The target was a protein with a cupin type-2 domain, a fold built around a small beta barrel. Its binding site spanned several strands and neighboring loops, mixing aromatic side chains with many acidic ones.

Target sequence: MVKNLFSAIPAKLEQEAFNSLLEHNAVKIERIVSEGHTSPESGWYDQDLHEWVLIIQGEGHLEFEDGRIEKMKAGDHLNIPARVKHKVCWTDPNQKTIWLAVFYQD

The binder was a nanobody, which began as: QVQLVESGGGLVQAGGSLRLSCAASGFSVYLNAIYWYRQAPGKEREWVAAILGVRNAPEYADSVKGRFTISRDNAKNTVYLQMNSLKPEDTAVYYCYVNVLDEYWGQGTQVTVSA

This is the structural model for those sequences.
Amino acid sequence: MVKNLFSAIPAKLEQEAFNSLLEHNAVKIERIVSEGHTSPESGWYDQDLHEWVLIIQGEGHLEFEDGRIEKMKAGDHLNIPARVKHKVCWTDPNQKTIWLAVFYQD
Amino acid sequence: QVQLVESGGGLVQAGGSLRLSCAASGFSVYLNAIYWYRQAPGKEREWVAAILGVRNAPEYADSVKGRFTISRDNAKNTVYLQMNSLKPEDTAVYYCYVNVLDEYWGQGTQVTVSA
Repeated sequence: MVKNLFSAIPAKLEQEAFNSLLEHNAVKIERIVSEGHTSPESGWYDQDLHEWVLIIQGEGHLEFEDGRIEKMKAGDHLNIPARVKHKVCWTDPNQKTIWLAVFYQD
Repeated sequence: QVQLVESGGGLVQAGGSLRLSCAASGFSVYLNAIYWYRQAPGKEREWVAAILGVRNAPEYADSVKGRFTISRDNAKNTVYLQMNSLKPEDTAVYYCYVNVLDEYWGQGTQVTVSA
């Protein structure tokens, strides 16, 4: 059944919404919806899987432990290798930002 | 088939502690964000805490920060909510929730905090 990334988005988001789109042995695909949120609440994400992330709509900024900031807008994508510490330091509070994340391993 | 089964609720005095469990089947707690919600009588269901799957990050509602701790045991495919310094206003049915292709809710476990 065809599904749409722009549908089923709550009008009010207390925190980022994380929805699994595909889960398979080698890969997971996830939608993330942000609207002015930052994450994680404290510290850094530090994950065992590689993450390829794309912004479908909106704008978000990723900060890395070395101080690098990657500013991403619609159409931008980035690969984050496993164990690379990162966080979402800003997302546009004036619109829904829709991220597509693909998790994979070696 | 996706299932969530909460347990560990009960009656406790204010200032006490309880640990809730959410046993999951049909999906991985390591890979998926799992949320705790609660609903007091006559109130809307409200978010309490989450653990963000692969990102392994806990998140908390302001009303429970510093008192509640979410954790998981990936080998048992189970998420826990450690509730300390409980207050009468924490009285509610506690539910776990996941969105894996669709929304899934557990049946809930009652927590009652007496003054």

All structures and binding outcomes here were computed, not measured. Numbering runs sequentially along each chain, not by an antibody scheme. Each variant was made from the running best binder and compared with it.

The first variant changed isoleucine 34 to valine in CDR1, the binder's first binding loop. Ile34 had no lasting contact with the target. The predicted effect on binding was neutral. Valine made no lasting contact either, so the missing methyl group probably mattered little, and the starting design stayed.

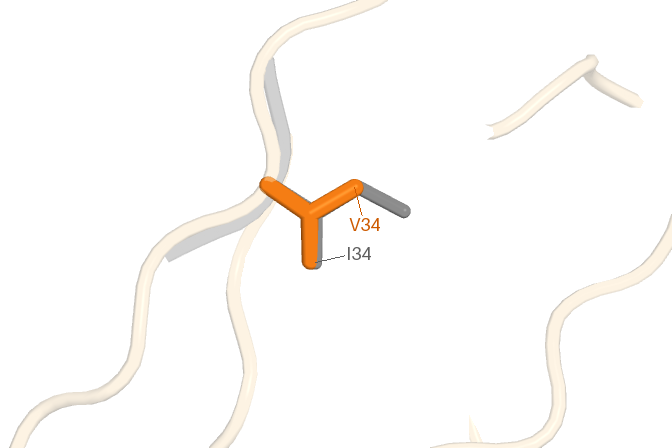
Isoleucine 34 to valine, with the old side chain gray and the new one orange; target residues, blue in close-ups, are too distant to appear. In every panel, a dashed line is a polar contact in that particular model; the text goes by what most predictions agree on, which may be fewer bonds.

Next, alanine 33 to tyrosine was paired with arginine 55 to glutamate in CDR2. Ala33 touched target Phe18, while Arg55 lay against target Phe18, Tyr45 and Phe103 and formed salt bridges with Glu30 and Glu51. The pair strongly disfavored predicted binding, and no reliable bound structure emerged. Glutamate may have repelled those acids, or tyrosine may have been too bulky.

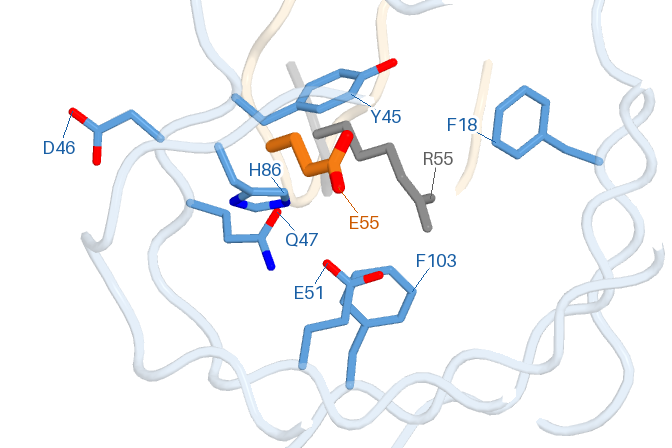
Arginine 55 to glutamate, with target Phe18, Tyr45, Glu51 and Phe103.

Leucine 52 to proline replaced a CDR2 side chain resting on target Phe18 and Tyr45. The predicted outcome was a large loss of affinity. The binder could not be placed with confidence. Proline offers less hydrophobic reach and restricts the backbone, and either might have unsettled the loop.

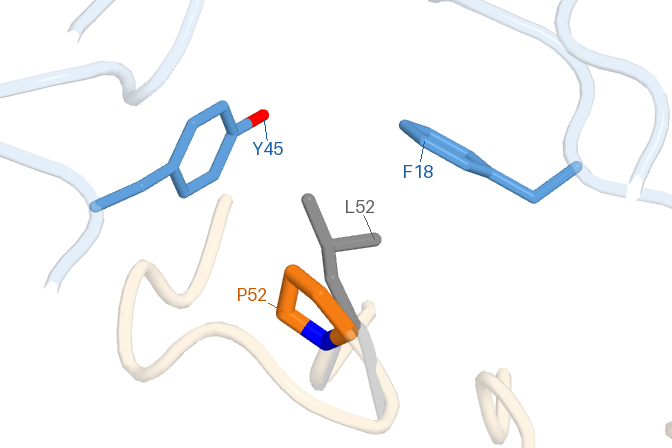
Leucine 52 to proline, laid onto the earlier pose beside target Phe18 and Tyr45.

In CDR3, asparagine 99 to isoleucine altered a residue that touched target Asn19 and shared a backbone hydrogen bond with target Ser20. The replacement compromised predicted affinity and left the binding arrangement uncertain. A branched, nonpolar side chain may have suited this polar spot poorly.

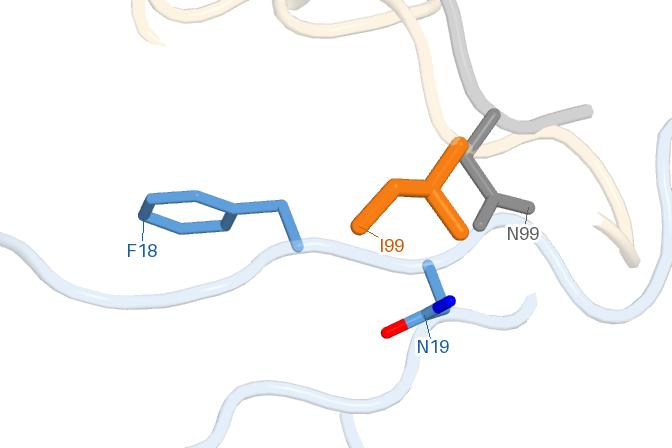
Asparagine 99 to isoleucine, with target Phe18 and Asn19.

Glutamate 59 to asparagine changed a CDR2 residue that hydrogen-bonded to the backbone of target Glu41 while lying against its negative side chain. The predicted effect on binding was positive, and this became the running best. Binder Asn59 and Leu52 now touched target Pro40. Binder Tyr60 and Lys65 lost some contact with target Glu41, and binder Leu31 left target Glu23. Easing the repulsion with a compact, neutral side chain probably outweighed those losses.

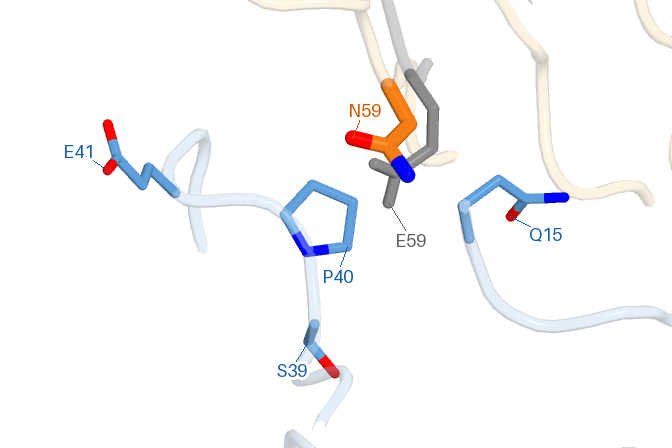
Glutamate 59 to asparagine, with target Gln15, Pro40 and Glu41.

Asparagine 32 to isoleucine replaced a CDR1 residue hydrogen-bonded to target Glu23 and Lys28. This disfavored binding in the prediction. Isoleucine merely leaned on Glu23, suggesting that these charged neighbors needed a hydrogen-bonding partner.

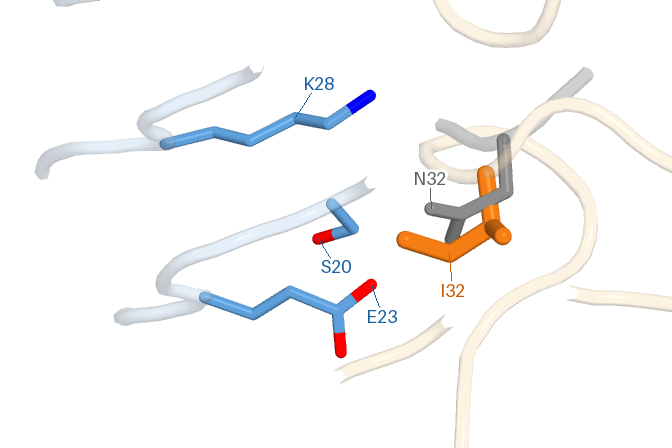
Asparagine 32 to isoleucine, with target Ser20, Glu23 and Lys28.

Another variant combined leucine 31 to aspartate with valine 54 to aspartate. The backbone of Leu31 hydrogen-bonded to target Lys28, and Val54 sat against target Gln47, Leu49 and Phe103. The prediction was a large loss of affinity, with no dependable model of the complex. Added negative charge probably suited this acidic site badly, particularly beside hydrophobic residues, though neither replacement was tried alone.

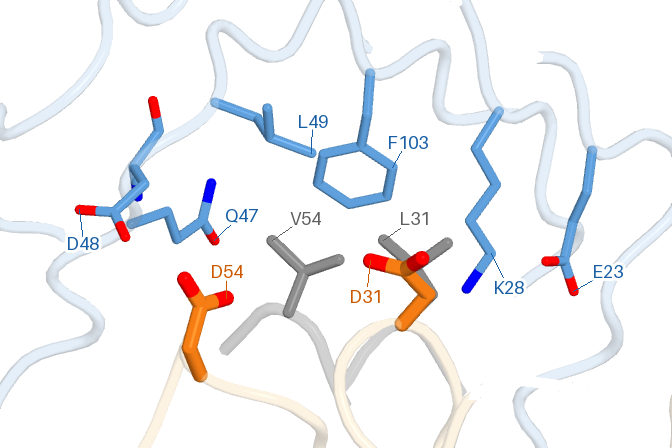
Leucine 31 and valine 54 to aspartate, laid onto the earlier pose near target Glu23, Lys28, Leu49 and Phe103.

Tyrosine 35 to arginine came with arginine 55 to glutamate. Tyr35 touched target Gln15 and hydrogen-bonded to the backbone of Phe18; Arg55 lay on target Phe18 and Tyr45 and paired with Glu30 and Glu51. The replacements severely compromised predicted affinity. No convincing placement was found. The new arginine apparently could not make up for the charge reversal, and may have done harm itself.

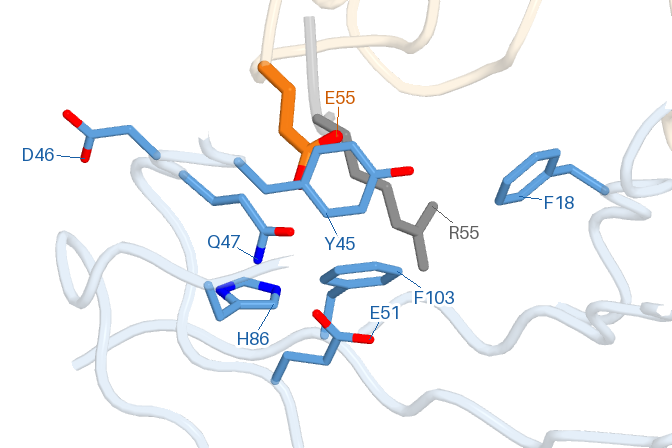
Arginine 55 to glutamate, laid onto the earlier pose near target Phe18, Tyr45 and Glu51.

Leucine 31 to methionine and valine 54 to leucine revisited the residues that met target Lys28 and the patch of Gln47, Leu49 and Phe103, respectively. The computed effect on binding was positive, and both were carried forward. Met31 kept the backbone bond and lay along target Glu23 and Lys28, while Leu54 touched Leu49 and Phe103 but not Gln47. Longer uncharged side chains may have fitted more snugly, although the credit cannot be divided.

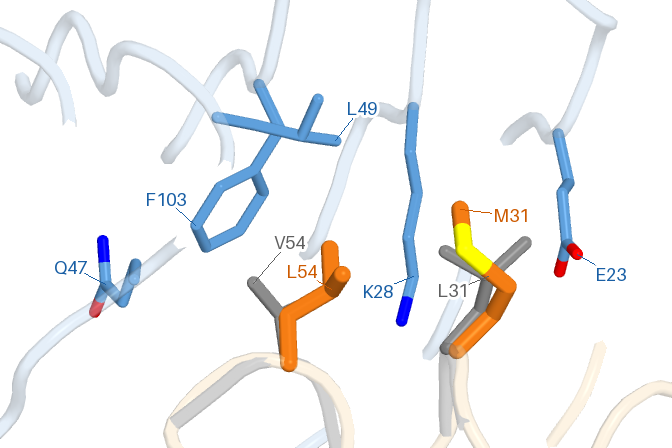
Leucine 31 to methionine and valine 54 to leucine, with target Glu23, Lys28, Leu49 and Phe103.

Arginine 55 to asparagine was then joined with leucine 101 to isoleucine. Besides its salt bridges, Arg55 touched target Phe18, Tyr45 and Gln47. Leu101 touched target Leu21, and its backbone bonded to target Lys3 and Ser20. Together the replacements strongly disfavored modelled binding. Ile101 kept those contacts and added target Leu22, but Asn55 retained only Tyr45, and contacts shifted elsewhere. The lost salt bridges were the likelier cause, though this pairing could not isolate them.

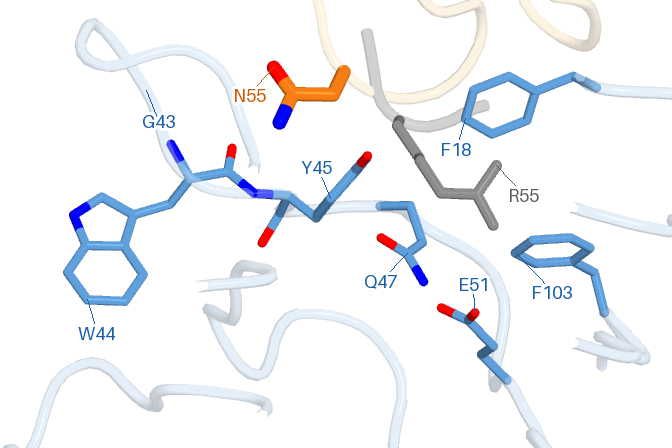
Arginine 55 to asparagine, with target Phe18, Tyr45, Gln47 and Glu51.

Asparagine 59 to tyrosine enlarged the residue touching target Pro40. The predicted outcome was a loss of affinity. Yet tyrosine touched target Ser39 and Pro40 and hydrogen-bonded to Glu16, Tyr45 and the backbone of Thr38. These richer contacts did not explain the result.

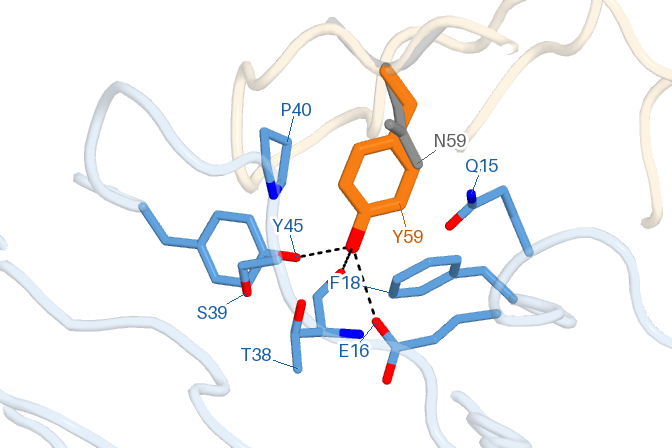
Asparagine 59 to tyrosine, with target Glu16, Thr38, Ser39, Pro40 and Tyr45.

Serine 28 to threonine altered a CDR1 residue that only grazed target Glu23. The replacement left predicted affinity about the same and was not kept. Threonine also just brushed Glu23, probably too lightly to matter.

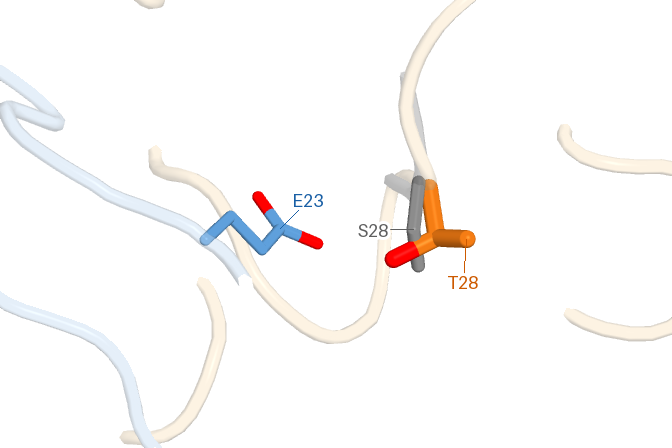
Serine 28 to threonine, with target Glu23.

Leucine 54 to isoleucine reshaped the side chain against target Leu49 and Phe103. The predicted effect on binding was neutral, and leucine stayed. Isoleucine held both contacts and reached target Gln47, suggesting that this patch accepted either hydrophobic shape.

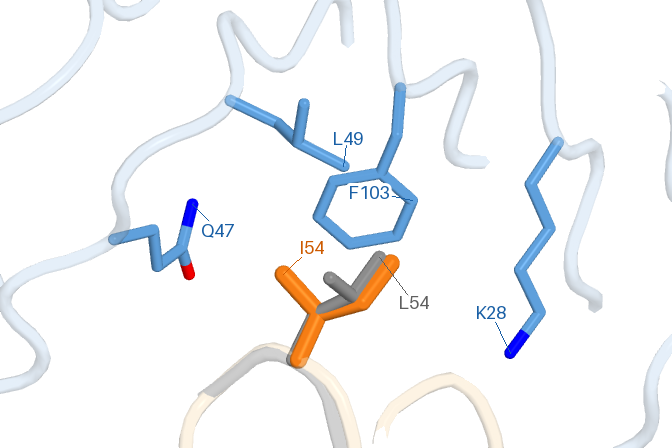
Leucine 54 to isoleucine, with target Gln47, Leu49 and Phe103.

Leucine 52 to isoleucine made the same swap against target Phe18, Pro40 and Tyr45. Here it disfavored predicted binding. Ile52 lost Tyr45, and binder Arg55 lost target Gln47. Branching closer to the backbone probably spoiled a fit that depended on shape as well as hydrophobicity.

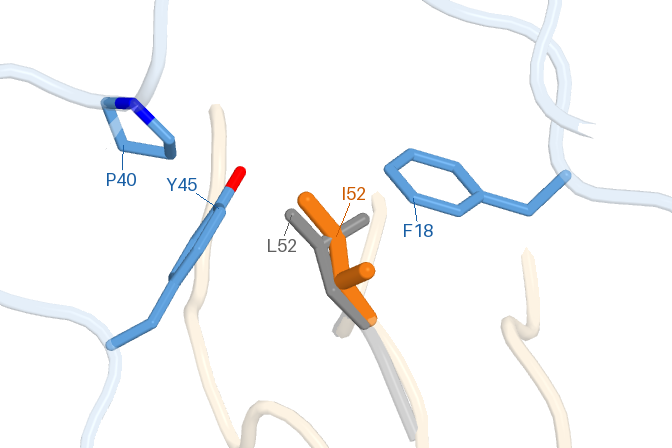
Leucine 52 to isoleucine, with target Phe18, Pro40 and Tyr45.

Arginine 55 to tyrosine replaced the residue that bridged target Glu30 and Glu51 and touched Phe18, Tyr45 and Gln47. The computed outcome was a loss of affinity. Tyrosine kept that packing, reached target Phe103 and hydrogen-bonded to Glu51, but formed no salt bridges. Aromatic contact apparently could not substitute for positive charge.

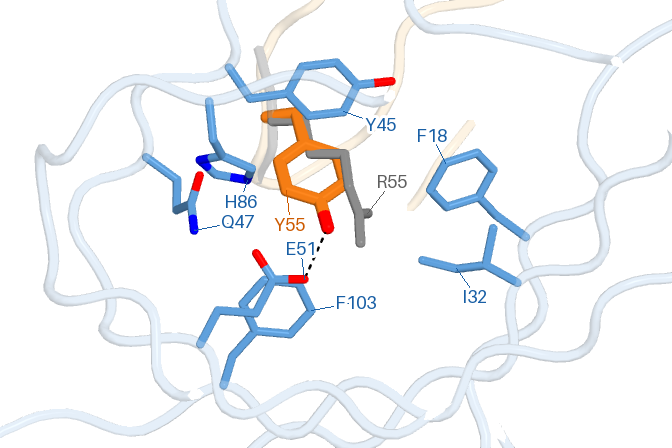
Arginine 55 to tyrosine, with target Phe18, Tyr45, Gln47, Glu51 and Phe103.

Asparagine 32 to tyrosine changed a residue that by then hydrogen-bonded to target Ser20, Glu23 and Lys28. It sharply compromised predicted affinity. The ring touched the same residues but bonded only to Glu23. Among other shifts, binder Ala33 left target Phe18 and binder Leu52 left target Pro40, suggesting that the bulk disturbed the wider interface.

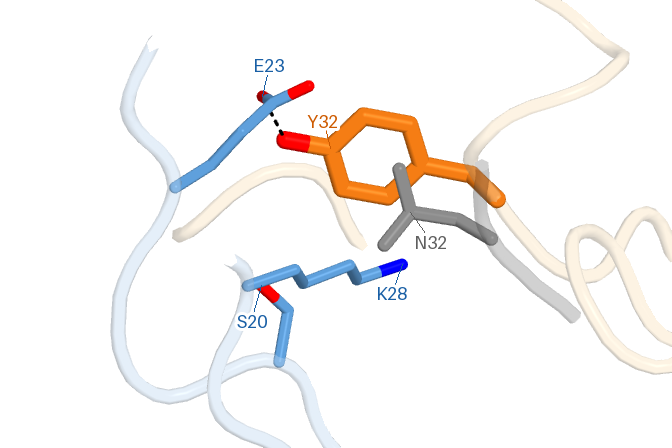
Asparagine 32 to tyrosine, with target Ser20, Glu23 and Lys28.

Serine 28 to isoleucine put a hydrophobic side chain where serine skimmed target Glu23. The modelled effect on binding was neutral, so serine remained. Contact was still marginal, as with threonine, which pointed to a tolerant position at the rim.

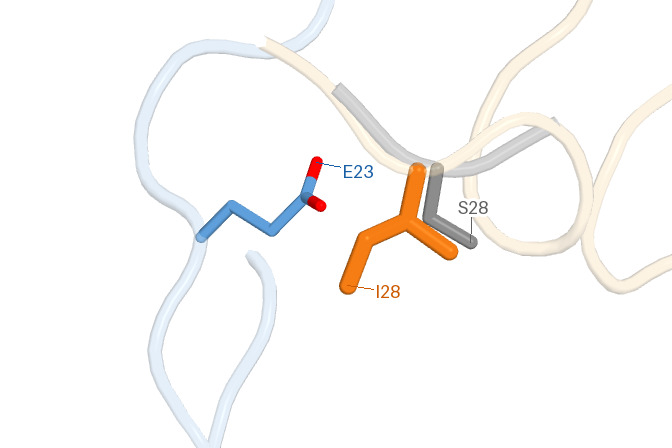
Serine 28 to isoleucine, with target Glu23.

Valine 100 to histidine changed a CDR3 residue resting on target Ser20. This favored predicted binding and gave a new running best. His100 lay against target Glu23 and hydrogen-bonded to it, while binder Asn32 lost its bond to target Lys28. An added polar partner for Glu23 probably more than repaid that loss.

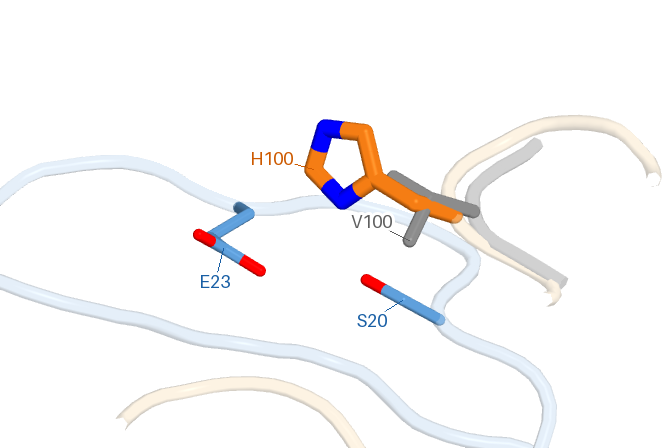
Valine 100 to histidine, with target Ser20 and Glu23.

That variant was the overall best, with a confidently modelled interface and far better predicted binding than the start. It carried leucine 31 to methionine, valine 54 to leucine, glutamate 59 to asparagine and valine 100 to histidine.

Final sequence: QVQLVESGGGLVQAGGSLRLSCAASGFSVYMNAIYWYRQAPGKEREWVAAILGLRNAPNYADSVKGRFTISRDNAKNTVYLQMNSLKPEDTAVYYCYVNHLDEYWGQGTQVTVSA

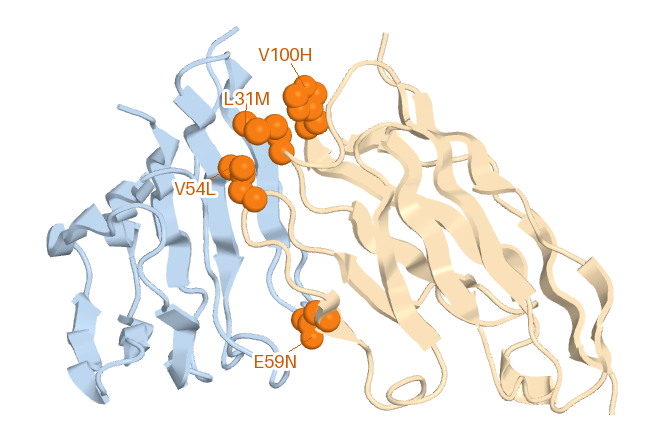
The final complex, with the target pale blue, the binder pale orange and the changed side chains as orange spheres.

The predictions favored a binder anchored by CDR2. Its Arg55 supplied both a positive charge for target Glu30 and Glu51 and a long side chain to lie against Phe18 and Tyr45. Binder position 52 preferred leucine against those same rings, while position 54 accepted leucine or isoleucine against target Leu49 and Phe103. At binder position 59, compact, neutral asparagine did better than glutamate or tyrosine.

Around target Glu23, the predictions favored hydrogen bonds from binder Asn32 and His100, with Met31 alongside, although methionine was only introduced together with Leu54. Binder Asn99 and Leu101 held target Ser20 backbone to backbone, while the replacements at binder positions 28 and 34 made little difference.

They argued against giving up Arg55, adding acidic residues facing this already acidic site, putting proline or isoleucine at 52, and using isoleucine at 32 or 99 or a bulky ring at 32. Matching charge and shape was a better guide to predicted affinity than simply adding contacts.